# Antibody recognition of a bacterial DUF2283 protein

The target is a bacterial protein containing the DUF2283 domain. The site considered here consists mainly of β-strands, bordered by loops and helical segments, and the binder is an antibody Fv.

Target sequence: MKLNYYKDTDSLYIDLSSKPSADTREISEGIALDYDADGNIAGIDIDNASRKIDLREIILSKIPAEFETLTA

Starting Fv: VH: QVQLKESGPGLVAPSQSLSITCTVSGFSLTIKRINWVRQPPGKGLEWLGMITSLGRTAYNSALKSRLSISKDNSKSQVFLKMNSLHTDDTARYYCARVEGIFADYWGQGTTLTVSS VL: DIQMTQSPASLSASVGETVTITCRASGNIDDDLAWYQQKQGKSPQLLVYYASNLADGVPSRFSGSGSGTQYSLKINSLQPEDFGSYYCQHVYDAHQTFGGGTKLEIK

Co-folded model of the target and the binder:
């Protein structure tokens, strides 16, 4: 899972899969889901993201993944 | 089927303004971002700017004072405007769709010549 | 803005050879890198995204690699249709600059 936040446009892309997107559905204004060919979620595209979610704190609890942290 | 097509004036005099229209089909501008890129004759690609699904923009820092990107979702059109044209603005101008964070489909481009 | 330094600027190679094109970013771009192919007179086409993933329909003789600030595009067993120009682009932030390009000529 990779989060790409573009400060200049306040846009967030959450990449959930290495598979390419095959279909995209708008869930609400400025929020779209990308699906792969198997119908699994490949990504989440959030425009005006700072007005929709709190990006100042991310808490990961009981995630069964190896973590790599990159700081600004 | 995803398509992008640029259209513009072809030839413009220096100091005038440019307007290029990118017409898209096969997807909605409400869910995809659009990049603008130009290529001077015999030279490389230069990123100009982008517009998001909700209309936010970012521009090439060197060109920002002369550029404006806007769109009309109902017409499936994105507009590139550039003021105070120079002969150095002679280039082929492309629009491209962003899928995720990468540009996957490009228009064929339209040539602008800035000459007196 | 992050600058992309691409090398070589031009390259001449024979069919069947293996070639490598490199891009260096002026700061970490965390694999947010694309490679494009542009045949003469045509629009750019996406070859590689996220530094190493091949776009749909791209032959397996193309491969991308690298991390951090150093990235490479490799073309194994060069074919006549591979001539043209190649560009890297970072998409790490909203200012998505390109490398200067590599012109590949096949002899």
């Amino acid at each position: 899972m990779k989060l790409n936040y573009y400060k200049d446009t306040d846009s967030l892309y959450i990449d959930l899969s290495s598979k390419p997107s095959a279909d995209t559905r708008e869930i609400s204004e400025g929020i779209a889901l990308d699906y792969d060919a198997d119908g699994n979620i490949a990504g989440i595209d959030i425009d005006n993201a700072s007005r929709k979610i709190d990006l100042r704190e991310i808490i990961l609890s009981k995630i069964p993944a190896e973590f790599e942290t990159l700081t600004a | 089927q995803v398509q992008l097509k640029e259209s513009g004036p072809g030839l413009v005099a220096p100091s005038q303004s440019l307007s290029i229209t990118c017409t898209v089909s096969g997807f909605s501008l409400t869910i995809k971002r659009i990049n603008w890129v130009r290529q001077p004759p015999g030279k490389g690609l230069e990123w100009l700017g982008m517009i998001t699904s909700l209309g936010r923009t970012a521009y090439n820092s060197a060109l920002k004072s002369r550029l404006s990107i806007s769109k009309d979702n109902s017409k499936s059109q994105v507009f590139l405007k550039m003021n105070s044209l120079h002969t150095d603005d002679t280039a082929r101008y492309y629009c491209a769709r962003v899928e995720g964070i990468f540009a996957d489909y490009w228009g064929q481009g339209t040539t602008l010549t800035v000459s007196s | 803005d992050i600058q992309m330094t691409q090398s070589p600027a031009s390259l001449s190679a024979s069919v069947g050879e293996t070639v490598t094109i490199t891009c260096r970013a002026s700061g970490n771009i965390d694999d947010d890198l694309a490679w494009y192919q542009q045949k003469q007179g045509k629009s750019p086409q996406l070859l590689v995204y996220y530094a190493s993933n091949l776009a749909d329909g791209v032959p397996s003789r193309f491969s991308g690699s690298g991390s951090g600030t150093q990235y490479s595009l490799k073309i194994n067993s060069l074919q006549p249709e591979d001539f043209g120009s190649y560009y890297c682009q970072h998409v790490y932030d909203a200012h998505q600059t390109f490398g200067g390009g590599t012109k590949l000529e096949i002899k």

All structures are predicted, and every effect on binding is computed from them, not measured. Antibody residues carry H: for the heavy chain or L: for the light chain, while target residues have no prefix. Numbering runs sequentially along each chain. Each variant is built on and compared with the baseline, the best design so far.

## The Asp15 patch and the surface around Gly30

The first variant changes L:asparagine 53 to arginine in CDR-L2, where the asparagine only grazes Ser18. This variant is predicted to leave the antibody better able to bind, and it becomes the baseline.

L:Arg53 forms a salt bridge with Asp15, hydrogen-bonds to the Ser17 backbone and rests against Ser18. Elsewhere, L:Ala94 gains contact with Asp8, while hydrogen bonds from L:Tyr50 to Asp15 and H:Thr52 to Asp47 disappear. The gain probably comes from arginine's long reach and broad guanidinium group, which can engage a carboxylate and the backbone together.

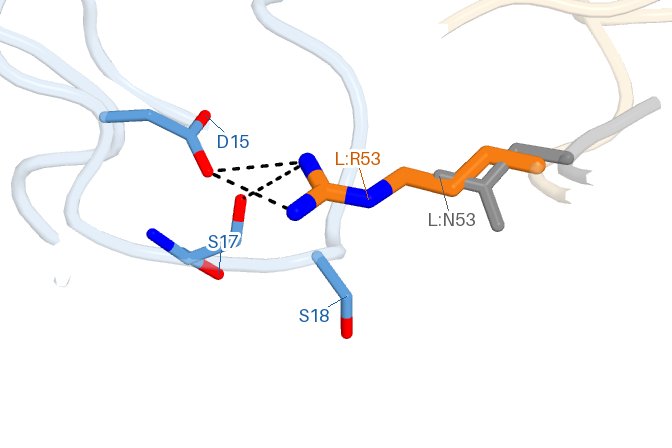
L:asparagine 53 to arginine beside Asp15, Ser17 and Ser18, with the old side chain gray, the new one orange and target residues blue. Dashes in these pictures mark polar contacts in a single prediction; a bond that most other predictions lack is treated as absent in the text.

The next variant combines H:leucine 54 to tyrosine with L:tyrosine 49 to glutamine. The CDR-H2 leucine lies against Glu29, Gly30, Asp47 and Asn48; the framework tyrosine brushes Ser18, Lys19 and Pro20. Introducing both is expected to lower binding, so the baseline stands.

H:Tyr54 makes a backbone hydrogen bond to Asp47 but loses Gly30, and L:Gln49 has no lasting contact. The H:Arg33 salt bridge to Asp47 and the L:Ala94 contact with Asp8 also go. The ring may fit less well than leucine, although this pair cannot separate the two effects.

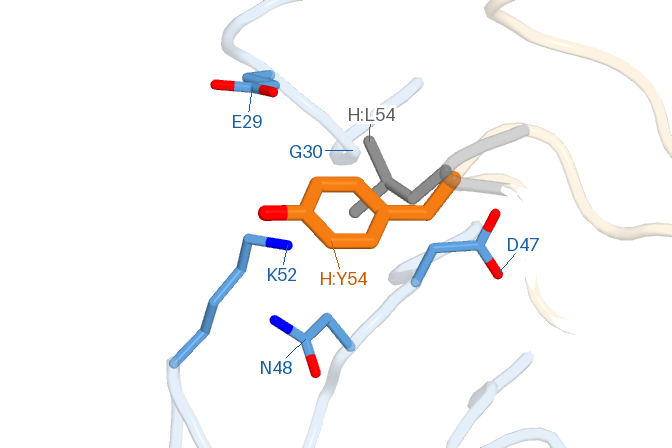
H:leucine 54 to tyrosine among Glu29, Gly30, Asp47, Asn48 and Lys52.

Changing L:arginine 53 to lysine keeps a positive charge on the residue that engages Asp15, Ser17 and Ser18. If this change is applied, modelled binding goes down, and arginine stays. Lysine only skims Ser17 and Ser18, forming no salt bridge, though the H:Thr52 and L:Tyr50 hydrogen bonds return. Charge alone seems insufficient without arginine's geometry.

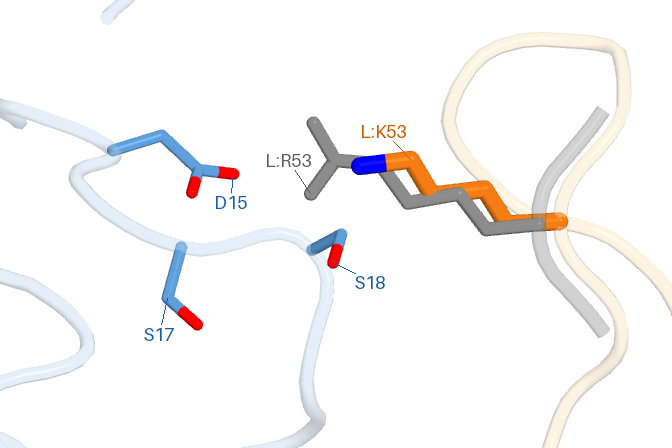
L:arginine 53 to lysine near Asp15, Ser17 and Ser18.

Another variant pairs H:leucine 54 to alanine, shortening the side chain that covers Glu29, Gly30, Asp47 and Asn48, with L:aspartate 93 to tyrosine, at the fringe of Tyr6. If you make both changes, predicted binding drops sharply, and neither is kept.

H:Ala54 touches only Asp47, with a backbone hydrogen bond, and H:Arg33 loses its bridge to that residue. L:Tyr93 remains marginal to Tyr6. Lost leucine packing is a plausible cause, but the light-chain change may contribute.

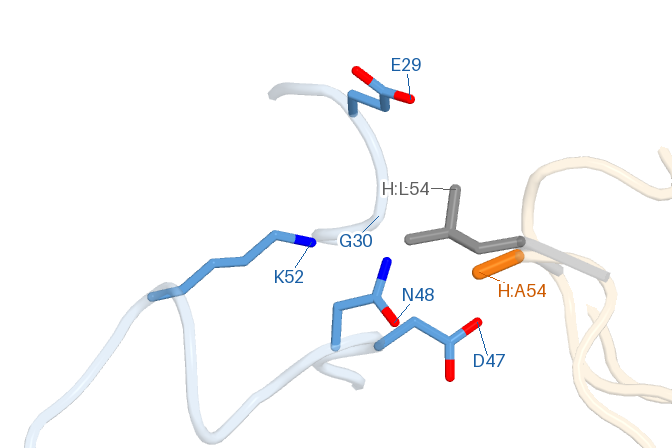
H:leucine 54 to alanine beside Glu29, Gly30, Asp47 and Asn48.

## Across the strands, from Asp34 to Asp15

In CDR-H1, H:lysine 32 to histidine replaces a residue that packs against Thr24, hydrogen-bonds to it and forms a salt bridge with Asp34. The variant is predicted to be far less able to bind and is set aside. Histidine keeps the packing but neither polar interaction, while L:Tyr50 gains a hydrogen bond to Asn4. Being shorter and mostly uncharged, histidine is probably a poor partner for Asp34.

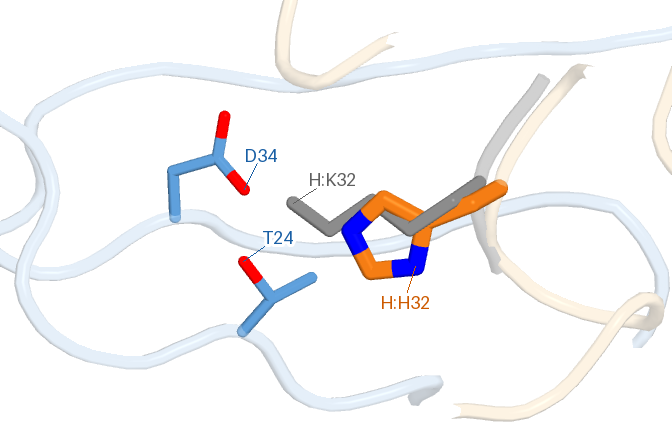
H:lysine 32 to histidine with Thr24 and Asp34.

In CDR-H3, H:isoleucine 101 to aspartate alters the side chain nestled against Asn4, Tyr6 and Tyr13. Introducing it is expected to lower binding greatly, so isoleucine remains. The modelling yields no reliable arrangement of the complex, leaving the new contacts unknown. A likely difficulty is stripping water from a carboxylate to place it against two aromatic rings.

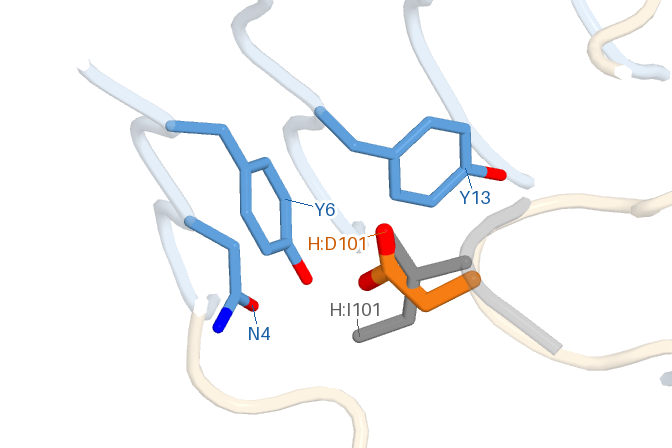
H:isoleucine 101 to aspartate, overlaid on the baseline pose near Asn4, Tyr6 and Tyr13.

Two CDR-L2 changes come together: L:tyrosine 50 to leucine and L:arginine 53 to phenylalanine. The tyrosine lies against Lys2 and Asp15, and the arginine engages Asp15, Ser17 and Ser18. If both are applied, computed binding falls steeply, and the baseline holds.

L:Leu50 scarcely reaches the tyrosine's partners, and L:Phe53 retains only Ser18. Hydrogen bonds appear from L:Tyr49 to the Ser18 backbone and H:Thr52 to Asp47, while the H:Arg33 bridge to Asp47 breaks. Two nonpolar replacements probably leave Asp15 poorly complemented.

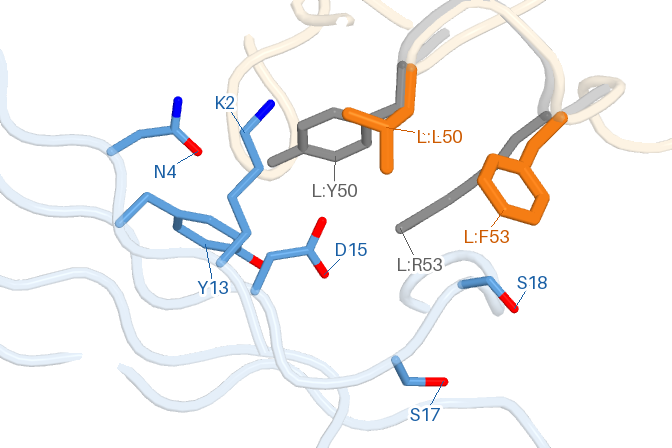
L:tyrosine 50 to leucine and L:arginine 53 to phenylalanine around Lys2, Asp15, Ser17 and Ser18.

## The neighbourhoods of Thr9, Ser21 and Asp47

The change H:methionine 50 to threonine affects a CDR-H2 residue in faint contact with Thr9. If you make it, predicted binding stays about level, and methionine is retained. Threonine has no persistent target contact, while H:Arg56 gains packing against Asn48. There appears to be little at this position to lose.

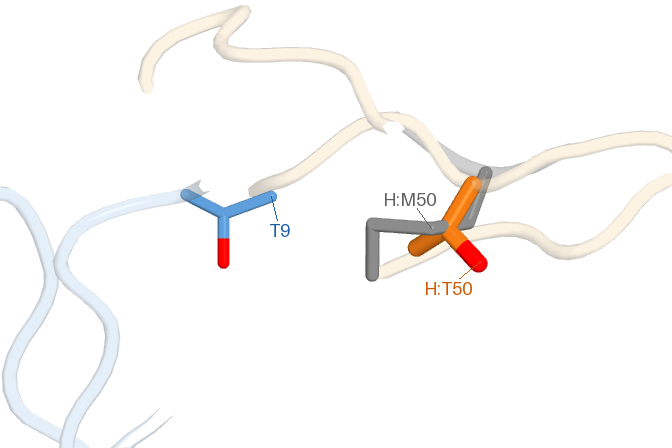
H:methionine 50 to threonine near Thr9.

Further along, H:arginine 56 to alanine removes a side chain that touches Thr9 and Asp10, hydrogen-bonds to Asn48 and approaches the similarly charged Arg51. The variant is predicted to bind about as well, and the baseline is unchanged. Alanine keeps only Thr9. Relief of repulsion may offset the lost contacts, or they may simply be worth little.

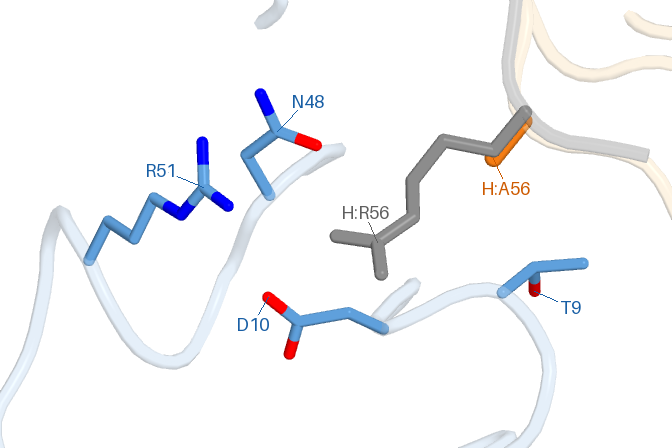
H:arginine 56 to alanine among Thr9, Asp10, Asn48 and Arg51.

In CDR-H3, H:glutamate 99 to glutamine neutralizes a residue that touches and hydrogen-bonds to Ser21, close to Asp34. Introducing it is expected to raise binding, and it joins L:Arg53 in the baseline. H:Gln99 now hydrogen-bonds to Asp34. An amide is nearly the size of a carboxylate but can donate hydrogen bonds, so the change probably turns repulsion into attraction with little steric cost.

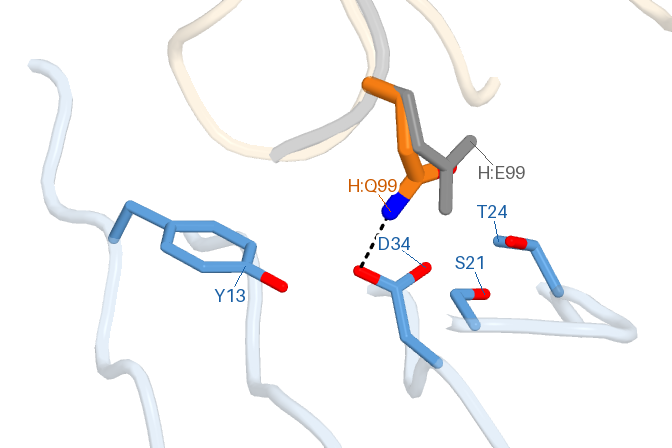
H:glutamate 99 to glutamine with Tyr13, Ser21, Thr24 and Asp34.

The next variant changes H:serine 53 to threonine and H:alanine 58 to proline. Serine hydrogen-bonds to Asp47 through both backbone and side chain; alanine just reaches Thr9. If the pair is applied, modelled binding stays roughly flat, and neither is adopted. Threonine preserves both bonds, proline settles against Thr9, and H:Arg56 loses Asp10. The conserved hydroxyl and small trade in packing may explain the similarity.

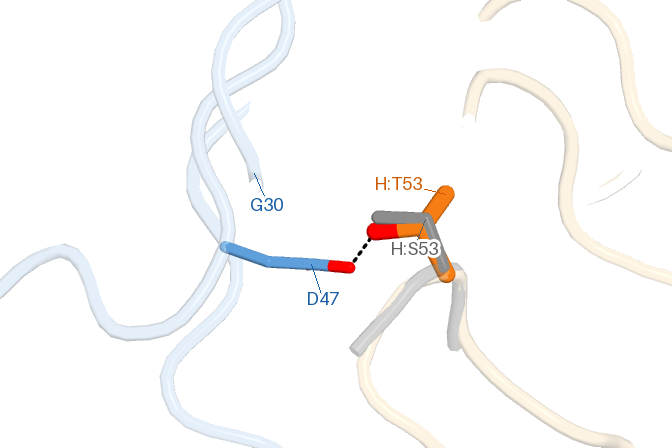
H:serine 53 to threonine beside Gly30 and Asp47.

The change H:arginine 56 to alanine recurs, now with H:Gln99 present and the arginine still contacting Thr9, Asp10 and Asn48 near Arg51. If you make it here, predicted binding again stays put, as does the baseline. Alanine touches only Thr9, and H:Ser53 loses its side-chain bond to Asp47. The arginine thus appears dispensable in both settings.

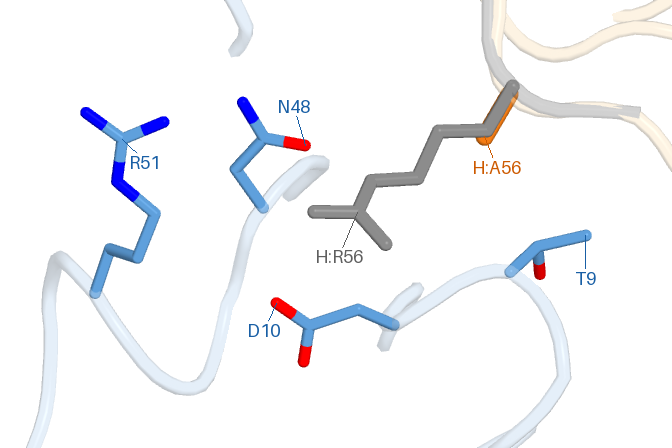
H:arginine 56 to alanine, shown with Thr9, Asp10, Asn48 and Arg51.

## From the Ser18 loop to Gly30

The framework change L:tyrosine 49 to glutamate replaces a ring that lightly brushes Ser18 and Pro20. This variant is predicted to be about as able to bind and is not carried forward. Glutamate finds no stable partner, suggesting a peripheral position. This also hints that H:Tyr54 accounts for the decline in its earlier pairing with L:Gln49.

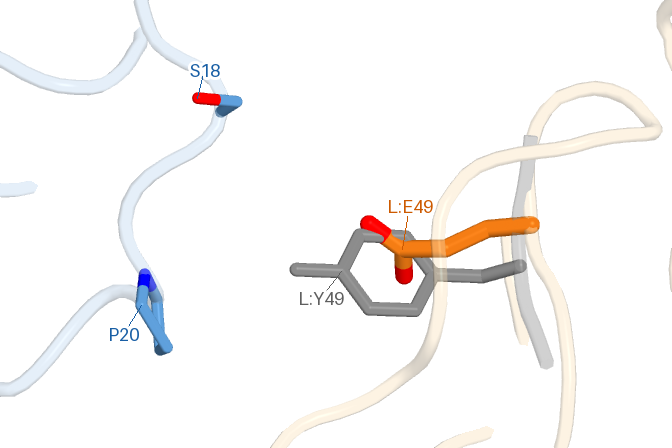
L:tyrosine 49 to glutamate near Ser18 and Pro20.

In CDR-H1, H:isoleucine 31 to glutamate accompanies H:lysine 32 to tyrosine. Isoleucine covers Thr24, Glu26 and Ala32, while lysine engages Thr24 and Asp34. Introducing both is expected to weaken binding severely, and they are discarded. No dependable binding geometry emerges. Placing an acid near Glu26 and removing the positive partner of Asp34 could each hurt, but their shares are unknown.

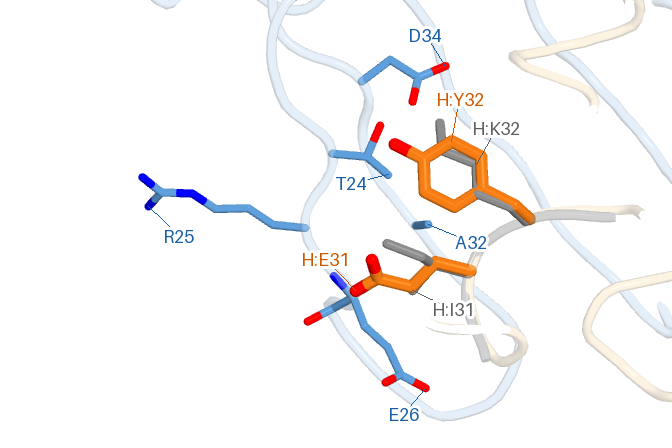
H:isoleucine 31 to glutamate and H:lysine 32 to tyrosine, overlaid on the baseline pose near Thr24, Glu26, Ala32 and Asp34.

Another pair is H:serine 53 to leucine and L:aspartate 93 to threonine. Serine hydrogen-bonds to Asp47, and the CDR-L3 aspartate grazes Tyr6. If both are applied, computed binding goes up, and both enter the baseline.

H:Leu53 gives up the hydroxyl bond but keeps the backbone one and packs against Gly30, Asp45 and Asp47. H:Thr52 regains its bond to Asp47 as H:Arg33 loses its bridge there, and H:Arg56 no longer lies close to Asp10 or Arg51. L:Thr93 still only grazes Tyr6. Broader packing is a plausible explanation, but so is removing an acid from an antibody facing an acidic site, and neither change is tested alone.

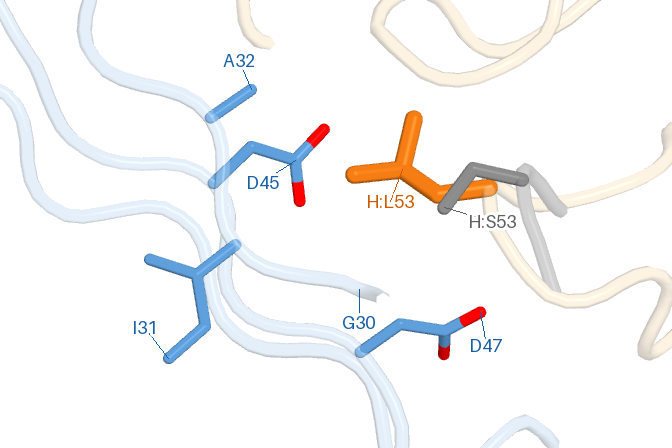
H:serine 53 to leucine among Gly30, Ile31, Ala32, Asp45 and Asp47.

Next door, H:leucine 54 to glutamate puts a charge on the residue covering Glu29, Gly30, Asp47 and Asn48. If you make this change, predicted binding holds about steady, and leucine stays. Glutamate retains the backbone bond to Asp47 and most of the packing, including the Gly30 contact that tyrosine and alanine lack. Its hydrogen bond to Asn48 and salt bridge with Lys52 may balance repulsion from Glu29 and Asp47.

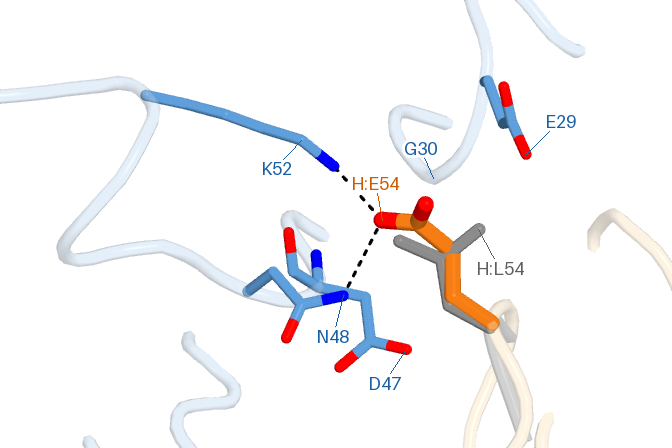
H:leucine 54 to glutamate with Glu29, Gly30, Asp47, Asn48 and Lys52.

## The Lys2 and Glu26 strands

A further variant joins H:glycine 100 to alanine with L:aspartate 30 to proline. Glycine hardly meets Tyr13 and Asp34; the CDR-L1 aspartate touches Leu70 and holds Lys2 by a salt bridge and a backbone hydrogen bond. The variant is predicted to bind much as before, leaving the baseline in place.

H:Ala100 packs against Tyr13, while L:Pro30 loses only the salt bridge. H:Gln99 loses contact with Ser21, and H:Arg56 again approaches Arg51. Small gains and losses may cancel.

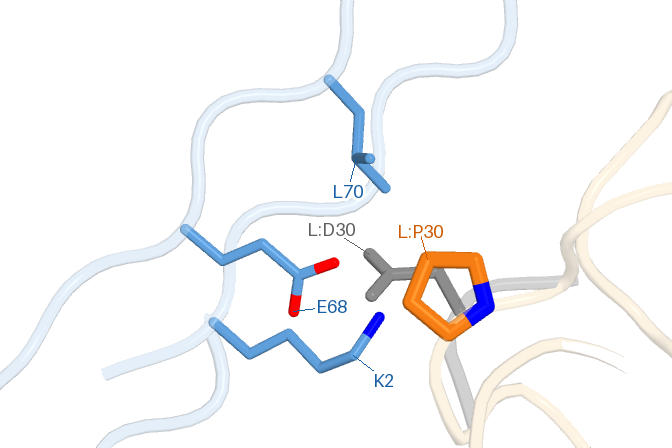
L:aspartate 30 to proline near Lys2, Glu68 and Leu70.

The change H:isoleucine 31 to leucine moves a branch in the side chain lying on Thr24, Glu26 and Ala32. Introducing it is expected to leave binding essentially intact, and isoleucine is kept. Leucine trades Ala32 for Arg25, H:Thr30 loses its hydrogen bond to Glu26, and H:Arg56 nears Arg51. Either aliphatic shape apparently suits this surface.

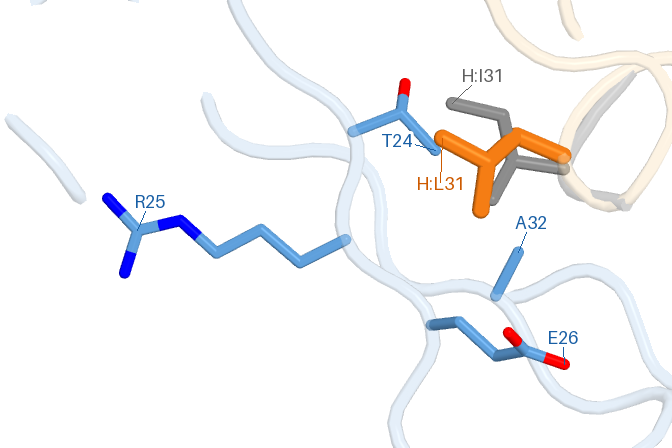
H:isoleucine 31 to leucine beside Thr24, Arg25, Glu26 and Ala32.

## The interface as a whole

The best design carries L:Arg53, L:Thr93, H:Leu53 and H:Gln99. It is predicted to bind far better than the starting Fv, and its interface is modelled with confidence.

Final Fv: VH: QVQLKESGPGLVAPSQSLSITCTVSGFSLTIKRINWVRQPPGKGLEWLGMITLLGRTAYNSALKSRLSISKDNSKSQVFLKMNSLHTDDTARYYCARVQGIFADYWGQGTTLTVSS VL: DIQMTQSPASLSASVGETVTITCRASGNIDDDLAWYQQKQGKSPQLLVYYASRLADGVPSRFSGSGSGTQYSLKINSLQPEDFGSYYCQHVYTAHQTFGGGTKLEIK

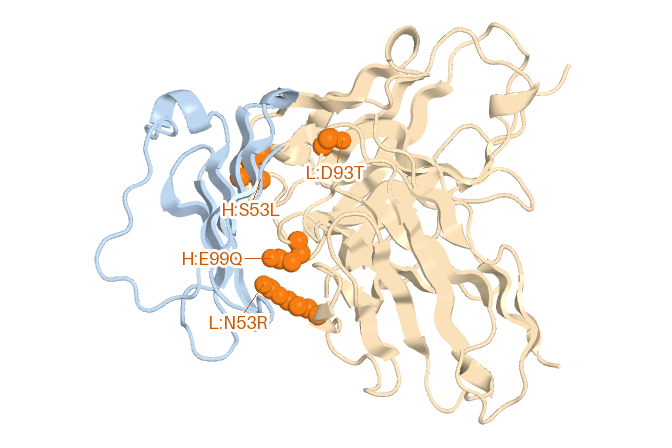
The final complex, with the target pale blue, the antibody pale orange and side chains that differ from the start as orange spheres.

The predictions favor well-placed partners for the target's acids: arginine at L:53 for Asp15, and lysine at H:32 with neutral glutamine at H:99 for Asp34. They also favor aliphatic packing, with isoleucine at H:101 against Tyr6 and Tyr13 and isoleucine or leucine at H:31. Around Gly30 and Asp47, leucine or glutamate serves at H:54, and leucine at H:53 is favored in combination with L:Thr93. Positions H:50, H:56 and L:49 appear more forgiving.

The models argue against lysine at L:53, histidine at H:32 and acids at H:99 or H:101. On the less certain evidence of paired changes, they also discourage a tiny or aromatic residue at H:54, nonpolar replacements facing Asp15, and glutamate at H:31 alongside tyrosine at H:32.